User: Which surface of the target, a BrnT family toxin, does this nanobody cover? Here are the sequences.

Target: MNDYEWDESKRLSNVAKHRIDFAAVNEFEWETAHAEESDRYGEIRYAATGYIGSRLHRVIYTIRGDRKRIISIRKASPREMREYAQA

Starting nanobody: QVQLVESGGGLVQAGGSLRLSCAASGSISSIFLMGWYRQAPGKQRELVAVIASSGETKYADSVEGRSTISSDNAKNTVYLQLSSLKPEDTAVYYCNAFRLTSYYVDDEDEYWGQGTQVTVSS

Predicted structure:
């Protein structure tokens, strides 16, 4: 069962910009991730920092029904890595 | 082993048009995304436009409305039509391709052409 969905155009942009396919989210370690949420124009967005393999990543997503709708994935910034380590 | 060969660059007057071509050869079966980047002297290389194997496209804001990217899959060739050219469009234009054989595009999955000079005179 696929727990994720995304727009193909955003998947394309993510590869062009960040060199990461959205499919990488299947390897994201949610159990140890640190997630934040915000309300943007009545839509709640989440930003999770967590591992894919040995490297921290930042995943932006929304919840749509029982699926996560992926908006972007990139390697975590130095600031985000420090915040993760301090939390 | 992917080779990318650009053509179509040159000198053009402001307001003019050019069509850039990029022919891909070699182990091209898993190319996910092809496109164009450009680099002006003293500037960082920037995205211009990309086209996915699905046909989906994306453009940088600086060229949206003035460019069209397209593909001829039978020839493994991607085209970038530039119009209403400005002196600010002067740069070396590089064809680029990403192979998607994993979740990440490693250096070995990213390919670049040699570049073609576009010079826009006023």
């Amino acid at each position: 069962m696929n727990d994720y969905e995304w727009d193909e155009s955003k998947r394309l942009s993510n590869v062009a910009k960040h060199r990461i396919d959205f499919a990488a989210v299947n390897e994201f370690e949610w159990e140890t991730a640190h997630a934040e949420e915000s309300d943007r124009y009545g839509e709640i967005r989440y930003a999770a920092t967590g591992y894919i393999g040995s490297r921290l990543h930042r995943v932006i997503y929304t919840i749509r029904g029982d699926r996560k709708r992926i908006i972007s994935i990139r390697k975590a910034s130095p600031r985000e890595m420090r915040e993760y380590a301090q939390a | 082993q992917v080779q990318l060969v650009e053509s179509g660059g040159g000198l053009v007057q402001a307001g003019g048009s050019l069509r850039l071509s990029c022919a891909a050869s070699g182990s091209i079966s898993s190319i996910f995304l092809m496109g164009w980047y450009r680099q002006a002297p003293g500037k960082q290389r920037e995205l211009v436009a990309v086209i996915a194997s699905s046909g989906e496209t994306k453009y940088a804001d600086s060229v949206e409305g003035r460019s069209t990217i397209s593909s001829d899959n039978a020839k493994n060739t991607v085209y970038l039509q530039l119009s209403s050219l400005k002196p600010e469009d002067t740069a070396v234009y590089y064809c680029n391709a990403f192979r998607l054989t994993s979740y990440y595009v490693d250096d070995e999955d990213e390919y670049w052409g040699q570049g073609t000079q576009v010079t826009v005179s006023s």

Reply: The modelled site is a mostly helical surface near the toxin's N-terminus. It runs from target Glu8 to Lys17, through a loop carrying Arg19, Ile20 and Asp21, to helical Ala23, Ala24 and Glu27, with Ile52 and His57 on strands alongside. Every structure and every shift in binding here comes from computation, with no experimental confirmation. Residues are numbered sequentially along each chain, not by an antibody scheme. Each trial edits the nanobody and is compared with the reference, the best design so far.

User: What does Phe98Met in CDR3 do?

Reply: Predicted binding is greatly improved, and this design becomes the reference. The starting nanobody has no reliable placement on the toxin, whereas this one docks with Met98 against target Arg19. A slender, flexible side chain may fit beside the arginine better than a rigid ring.

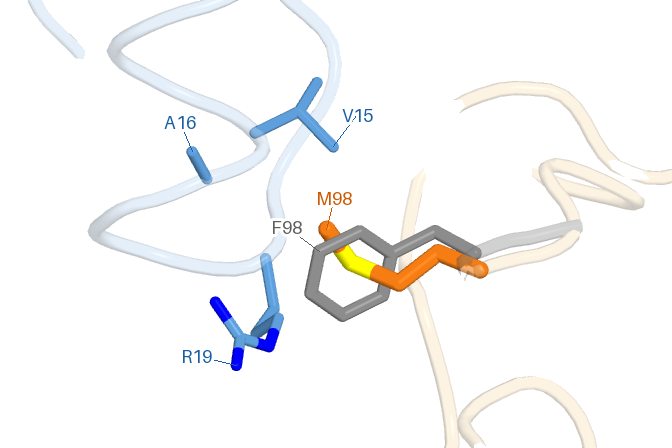
Phe98Met near target Val15, Ala16 and Arg19, with the old side chain gray, the new one orange and target residues blue. Here and below, any dashes link polar atoms that lie close in one sampled model; the text goes by what most predictions agree on, which may be fewer bonds.

User: With Met98 in place, how does Tyr103Phe in CDR3 fare?

Reply: It sharply reduces predicted binding. Tyr103 makes a backbone-to-backbone hydrogen bond with target Asp21 and rests on target Ala23, Ala24 and Glu27. Phenylalanine lacks only the hydroxyl, yet the variant has no dependable pose, so there are no new contacts to explain the loss.

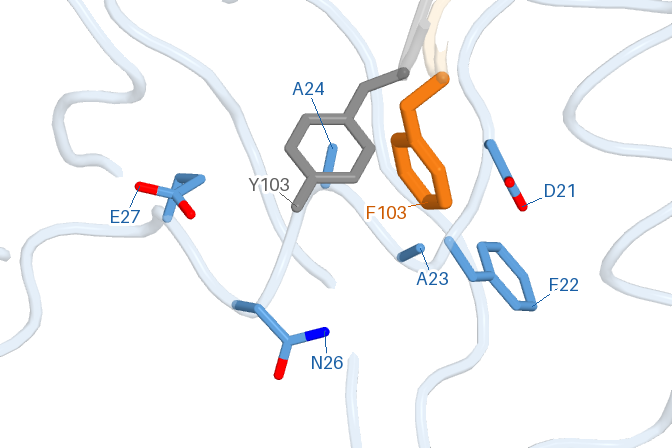
Tyr103Phe overlaid on the reference pose, near target Asp21, Ala23, Ala24 and Glu27.

User: What about Tyr104Leu with Val105Glu, further along CDR3?

Reply: Predicted binding is greatly reduced. In the reference, Tyr104 touches target Ile20 and His57 and hydrogen-bonds to the latter, while Val105 lies against target Arg19 and pairs with its backbone. The variant's placement is uncertain. Leucine cannot make that side-chain hydrogen bond, but either edit could be responsible.

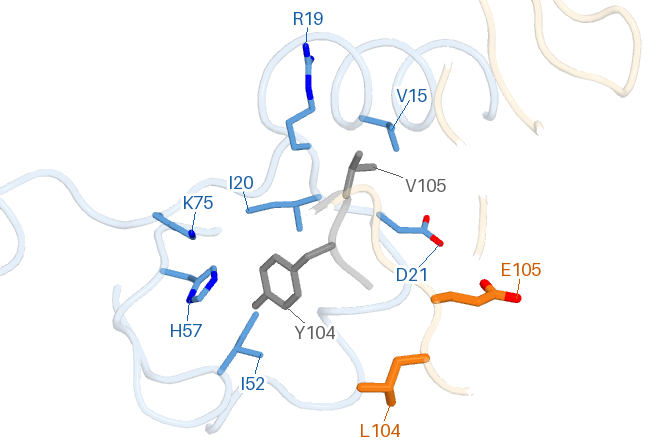
Tyr104Leu and Val105Glu overlaid on the reference pose, near target Arg19, Ile20 and His57.

User: And Phe32Ser in CDR1 together with Tyr103Phe?

Reply: The pair strongly reduces predicted binding and leaves no settled pose. Phe32 covers target Arg11, Leu12 and Val15, a largely nonpolar contact that a small serine would struggle to replace. However, Tyr103Phe is damaging alone, so serine's own effect is unknown.

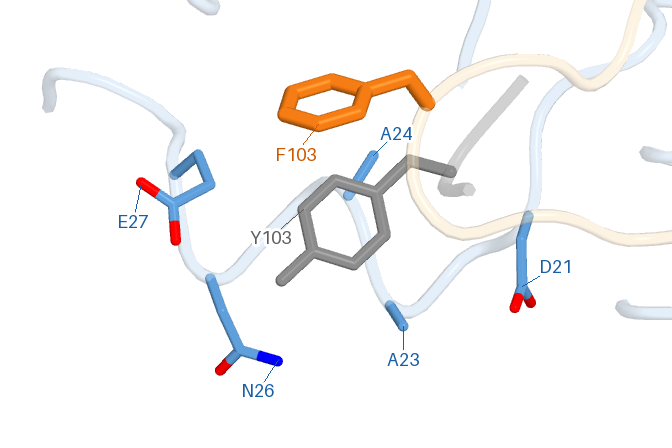
Tyr103Phe superimposed on the reference, beside target Asp21, Ala23, Ala24 and Glu27.

User: What happens with Glu56Arg in CDR2 and Met98His?

Reply: There is a large reduction in predicted binding. Glu56 sits against target Glu8 and Leu12, and Met98 against target Arg19, but the variant cannot be placed reliably. Arginine might seem a natural partner for target Glu8, yet any attraction fails to carry this pair.

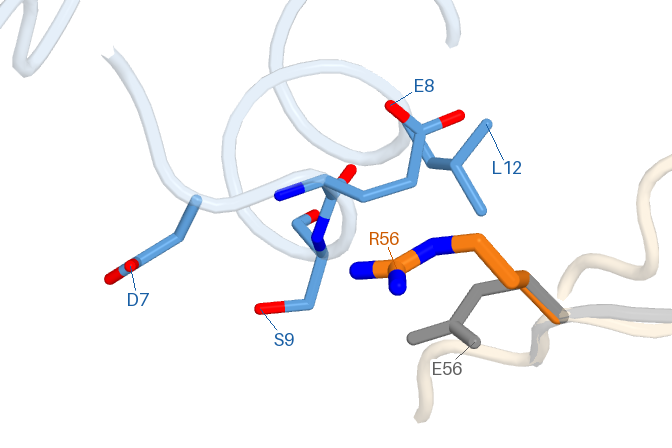
Glu56Arg overlaid on the reference pose, near target Glu8 and Leu12.

User: How do Tyr103Glu and Tyr104Asn do together?

Reply: Predicted binding is much reduced, and the docking becomes uncertain. The tyrosines span target Ile20, Ala23, Ala24, Glu27 and His57. Smaller polar side chains probably cover this surface poorly, and the new glutamate could be repelled by target Glu27.

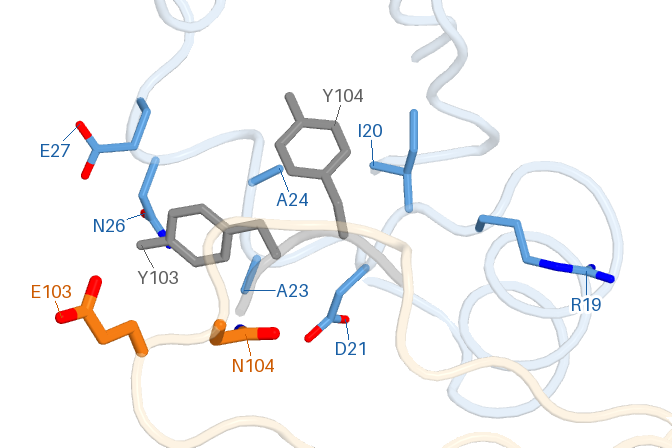
Tyr103Glu and Tyr104Asn superimposed on the reference, beside target Ile20, Asp21 and Glu27.

User: What about Met98Phe with Asp107Glu, both in CDR3?

Reply: They greatly reduce predicted binding. Met98 leans on target Arg19, while Asp107 has no consistent target contact. Like the starting design, this variant has Phe98 and lacks a reliable pose, which suggests the returning ring is the cause.

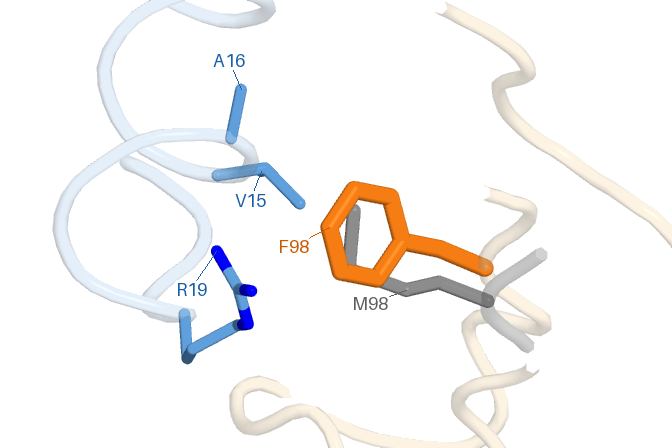
Met98Phe near target Val15, Ala16 and Arg19.

User: How does the trial of Phe32Leu and Tyr103Trp turn out?

Reply: Predicted binding is steeply reduced, with no clear docking. Leucine offers less surface than Phe32 to target Arg11, Leu12 and Val15, and tryptophan may be too bulky where Tyr103 meets target Ala23 and Ala24. The trial cannot separate these possibilities.

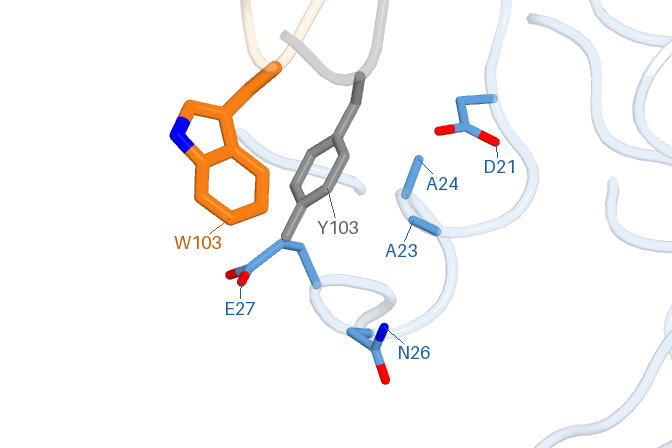
Tyr103Trp overlaid on the reference pose, near target Ala23, Ala24 and Glu27.

User: And Ala52Phe with Glu56Gly in CDR2?

Reply: This combination heavily reduces predicted binding. Both original residues touch target Leu12, and the variant has no trustworthy placement. A ring in place of alanine's methyl group could crowd the helix, while glycine removes the side chain that also reaches target Glu8.

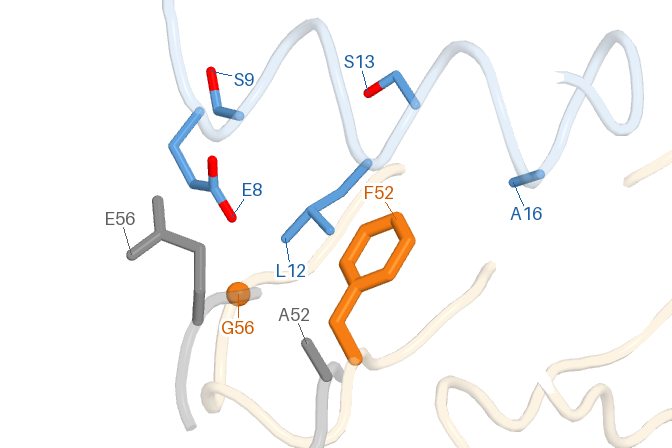
Ala52Phe and Glu56Gly near target Glu8, Leu12 and Ser13.

User: What does Tyr103Leu do alone?

Reply: Predicted binding is essentially unchanged, and the reference keeps Tyr103. Leucine preserves the backbone bond to target Asp21 and the packing against target Ala23 and Ala24. Contact with target Glu27 goes, as does binder Tyr104's packing against target His57. Evidently neither ring nor hydroxyl is essential, which leaves the phenylalanine result unexplained.

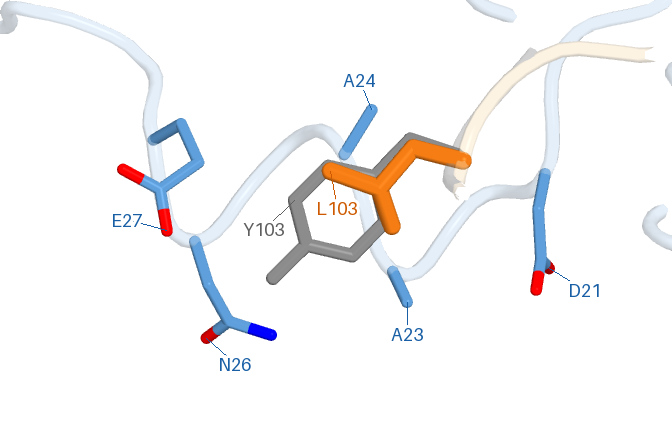
Tyr103Leu near target Asp21, Ala23, Ala24 and Glu27.

User: What about Leu33Asn in CDR1 with Val105Tyr?

Reply: Predicted binding is greatly reduced, and no firm pose emerges. Leu33 lies on target Val15 and Ala16, a nonpolar patch that probably suits asparagine poorly. Tyrosine might also disturb the backbone pairing Val105 makes with target Arg19.

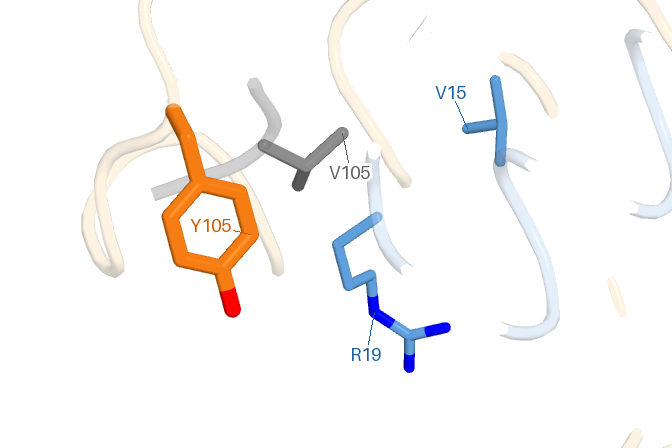
Val105Tyr superimposed on the reference, beside target Val15 and Arg19.

User: How do Met98Asp and Glu110Tyr in CDR3 fare?

Reply: Together they sharply reduce predicted binding. Target Arg19 has Met98 packed against it and a salt bridge to binder Glu110. The edits replace both partners, and the pose becomes unreliable. An acid at position 98 apparently does not compensate.

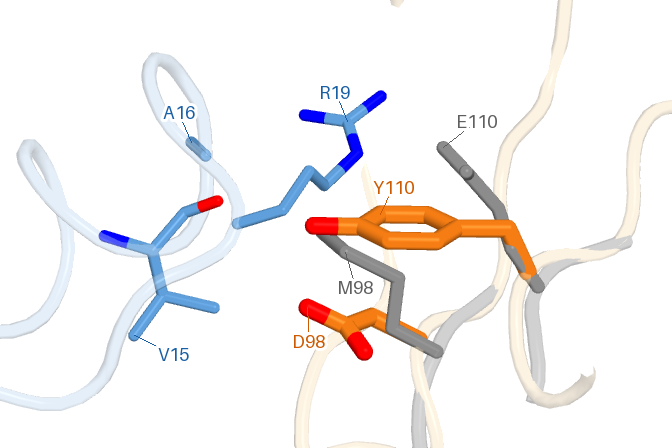
Met98Asp and Glu110Tyr overlaid on the reference pose, near target Val15, Ala16 and Arg19.

User: And Tyr103Arg with Glu110Tyr?

Reply: The result is strongly reduced predicted binding, without a dependable pose. Tyrosine cannot replace Glu110's salt bridge to target Arg19, and arginine brings a charge to where Tyr103 covers target Ala23 and Ala24. Either could contribute.

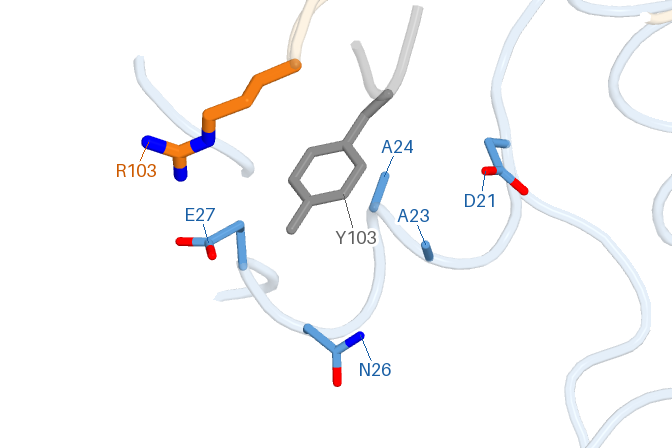
Tyr103Arg superimposed on the reference, beside target Asp21, Ala23, Ala24 and Glu27.

User: What happens with Phe32Met and Val105Ile?

Reply: Predicted binding is much reduced, although the nanobody still docks. Met32 only grazes target Arg11, losing the ring's contacts with target Leu12 and Val15. Ile105 keeps valine's interactions with target Arg19 and adds target Val15, while binder Leu47 reaches target Lys17. The lost packing at position 32 looks the likelier cause, though neither edit is isolated.

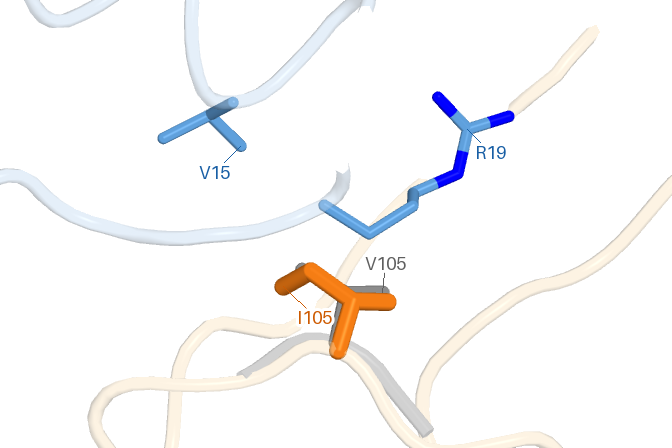
Val105Ile near target Val15 and Arg19.

User: What about Ser102Gly with Glu110Asp, both in CDR3?

Reply: Predicted binding is improved, and both edits join Met98 in the reference. Asp110 keeps the salt bridge to target Arg19 and now also packs against it. Position 102 has no lasting target contact before or after. Elsewhere, binder Leu47 meets target Lys17, and binder Glu56 comes close to the like-charged target Glu8. The shorter acid may fit more snugly, or glycine may ease the loop's turn.

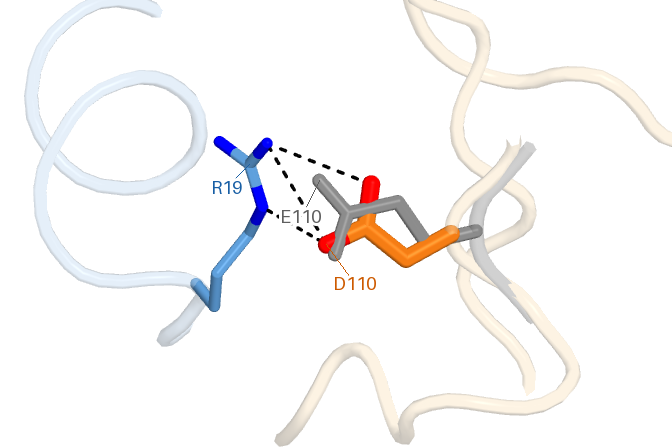
Glu110Asp near target Arg19.

User: From that reference, how do Lys58Gly in CDR2 and Asp109Tyr in CDR3 do?

Reply: They leave predicted binding about unchanged, so neither is kept. Lys58 rests on target Ser13, whereas glycine just brushes target Ser9 and Ser13. Neither residue at position 109 steadily engages the toxin. Binder Leu47 gains contact with target Ser13, binder Val50 with target Leu12, and binder Asp61 forms a salt bridge to target Lys10. The close approach of the two glutamates also disappears. However, target Arg19 loses its hydrogen bond with binder Tyr37 and its contact with Met98, so gains and losses may cancel.

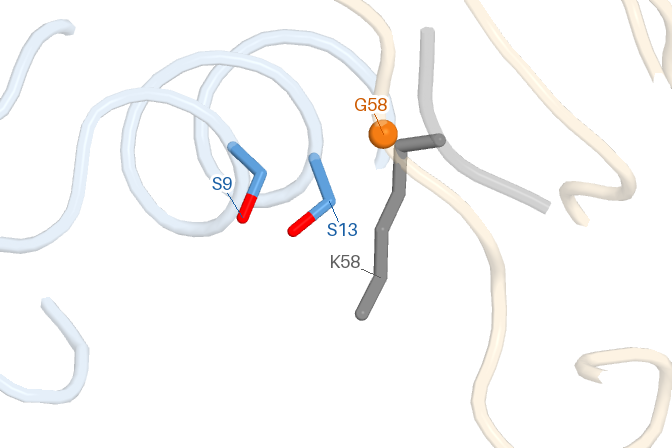
Lys58Gly near target Ser9 and Ser13.

User: What does Met98His do alone?

Reply: It greatly reduces predicted binding. Histidine touches target Ala16 instead of Arg19. In the binder's framework, Tyr37 loses its hydrogen bond to target Arg19, and Leu47 parts from target Ala16 and Lys17. As with phenylalanine, a rigid ring seems to fit this spot poorly.

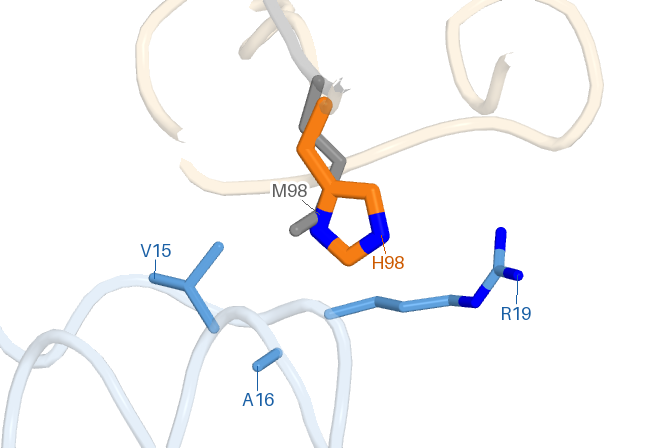
Met98His near target Val15, Ala16 and Arg19.

User: And Leu33Tyr with Tyr103His?

Reply: Predicted binding is reduced by a wide margin. Position 33 shifts from target Val15 and Ala16 to Leu12 and Val15. His103 keeps the backbone bond and alanine contacts but loses target Glu27. Binder Phe32, Tyr37 and Leu47 also lose their links to target Arg11, Arg19 and Lys17, respectively. Since Leu103 gives up the same glutamate contact at little cost, the bulkier Tyr33 is a plausible but unproven cause.

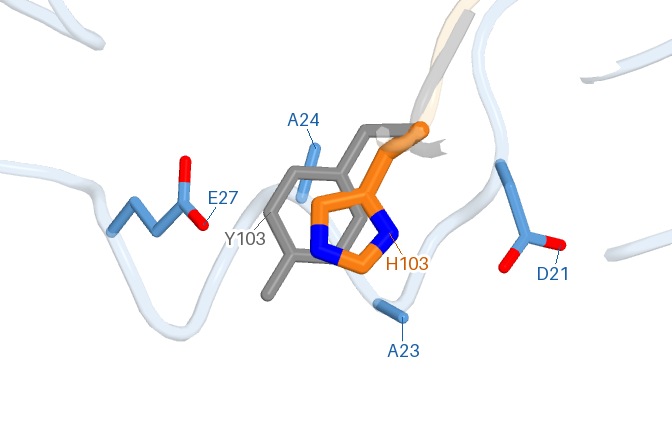
Tyr103His near target Asp21, Ala23, Ala24 and Glu27.

User: How does Met34Val in CDR1 fare with Lys58Gly?

Reply: The pair improves predicted binding, and both edits enter the reference. Position 34 has no stable target contact either way, and Gly58 trades lysine's packing against target Ser13 for a faint touch on target Ser9. Binder Leu47 gains target Ser13, Met98 gains target Ala16, and binder Val50 moves from target Ala16 to Leu12. Binder Glu56's charge is no longer close to target Glu8, though binder Tyr104 loses its packing against target His57. The benefit may come from a subtle resettling on the helix. Lys58Gly brings no gain alongside Asp109Tyr, so it cannot take sole credit.

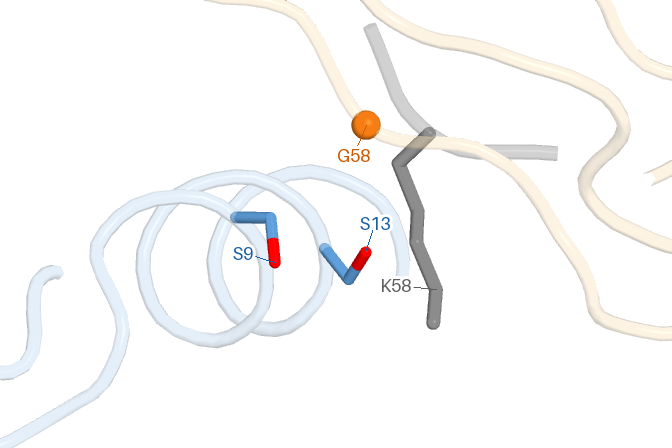
Lys58Gly beside target Ser9 and Ser13.

User: Which design is best overall?

Reply: It is the one carrying Met34Val, Lys58Gly, Phe98Met, Ser102Gly and Glu110Asp. Its modelled interface is confident, and predicted binding is greatly improved over the start.

Final nanobody: QVQLVESGGGLVQAGGSLRLSCAASGSISSIFLVGWYRQAPGKQRELVAVIASSGETGYADSVEGRSTISSDNAKNTVYLQLSSLKPEDTAVYYCNAMRLTGYYVDDEDDYWGQGTQVTVSS

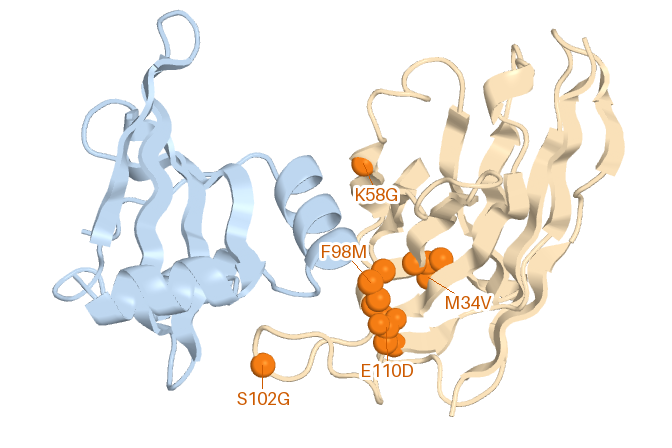
The whole final complex, with the target pale blue, the binder pale orange and side chains that differ from the start as orange spheres.

User: What does this target want from a binder?

Reply: The predictions favor surrounding target Arg19. The binder does this with a flexible methionine at 98, an acid at 110, hydrogen bonds from Tyr37 and Asn96, and backbone pairing through Val105.

On the target helix bearing Leu12, Val15 and Ala16, they favor mostly nonpolar cover from binder Phe32, Leu33, Leu47, Val50 and a small Ala52. At the other end, binder position 103 pairs with the backbone of target Asp21 and covers target Ala23 and Ala24, with tyrosine or leucine serving about equally. Binder Tyr104 lies on target Ile20 and hydrogen-bonds to target His57.

The clearest things to avoid are histidine or phenylalanine at 98 and phenylalanine at 103. The predictions also disfavor shrinking Phe32 or Tyr104, replacing Leu33 with a polar or bulky residue, enlarging Ala52 and removing the charge at 110, although those lessons rest on paired edits and are less certain.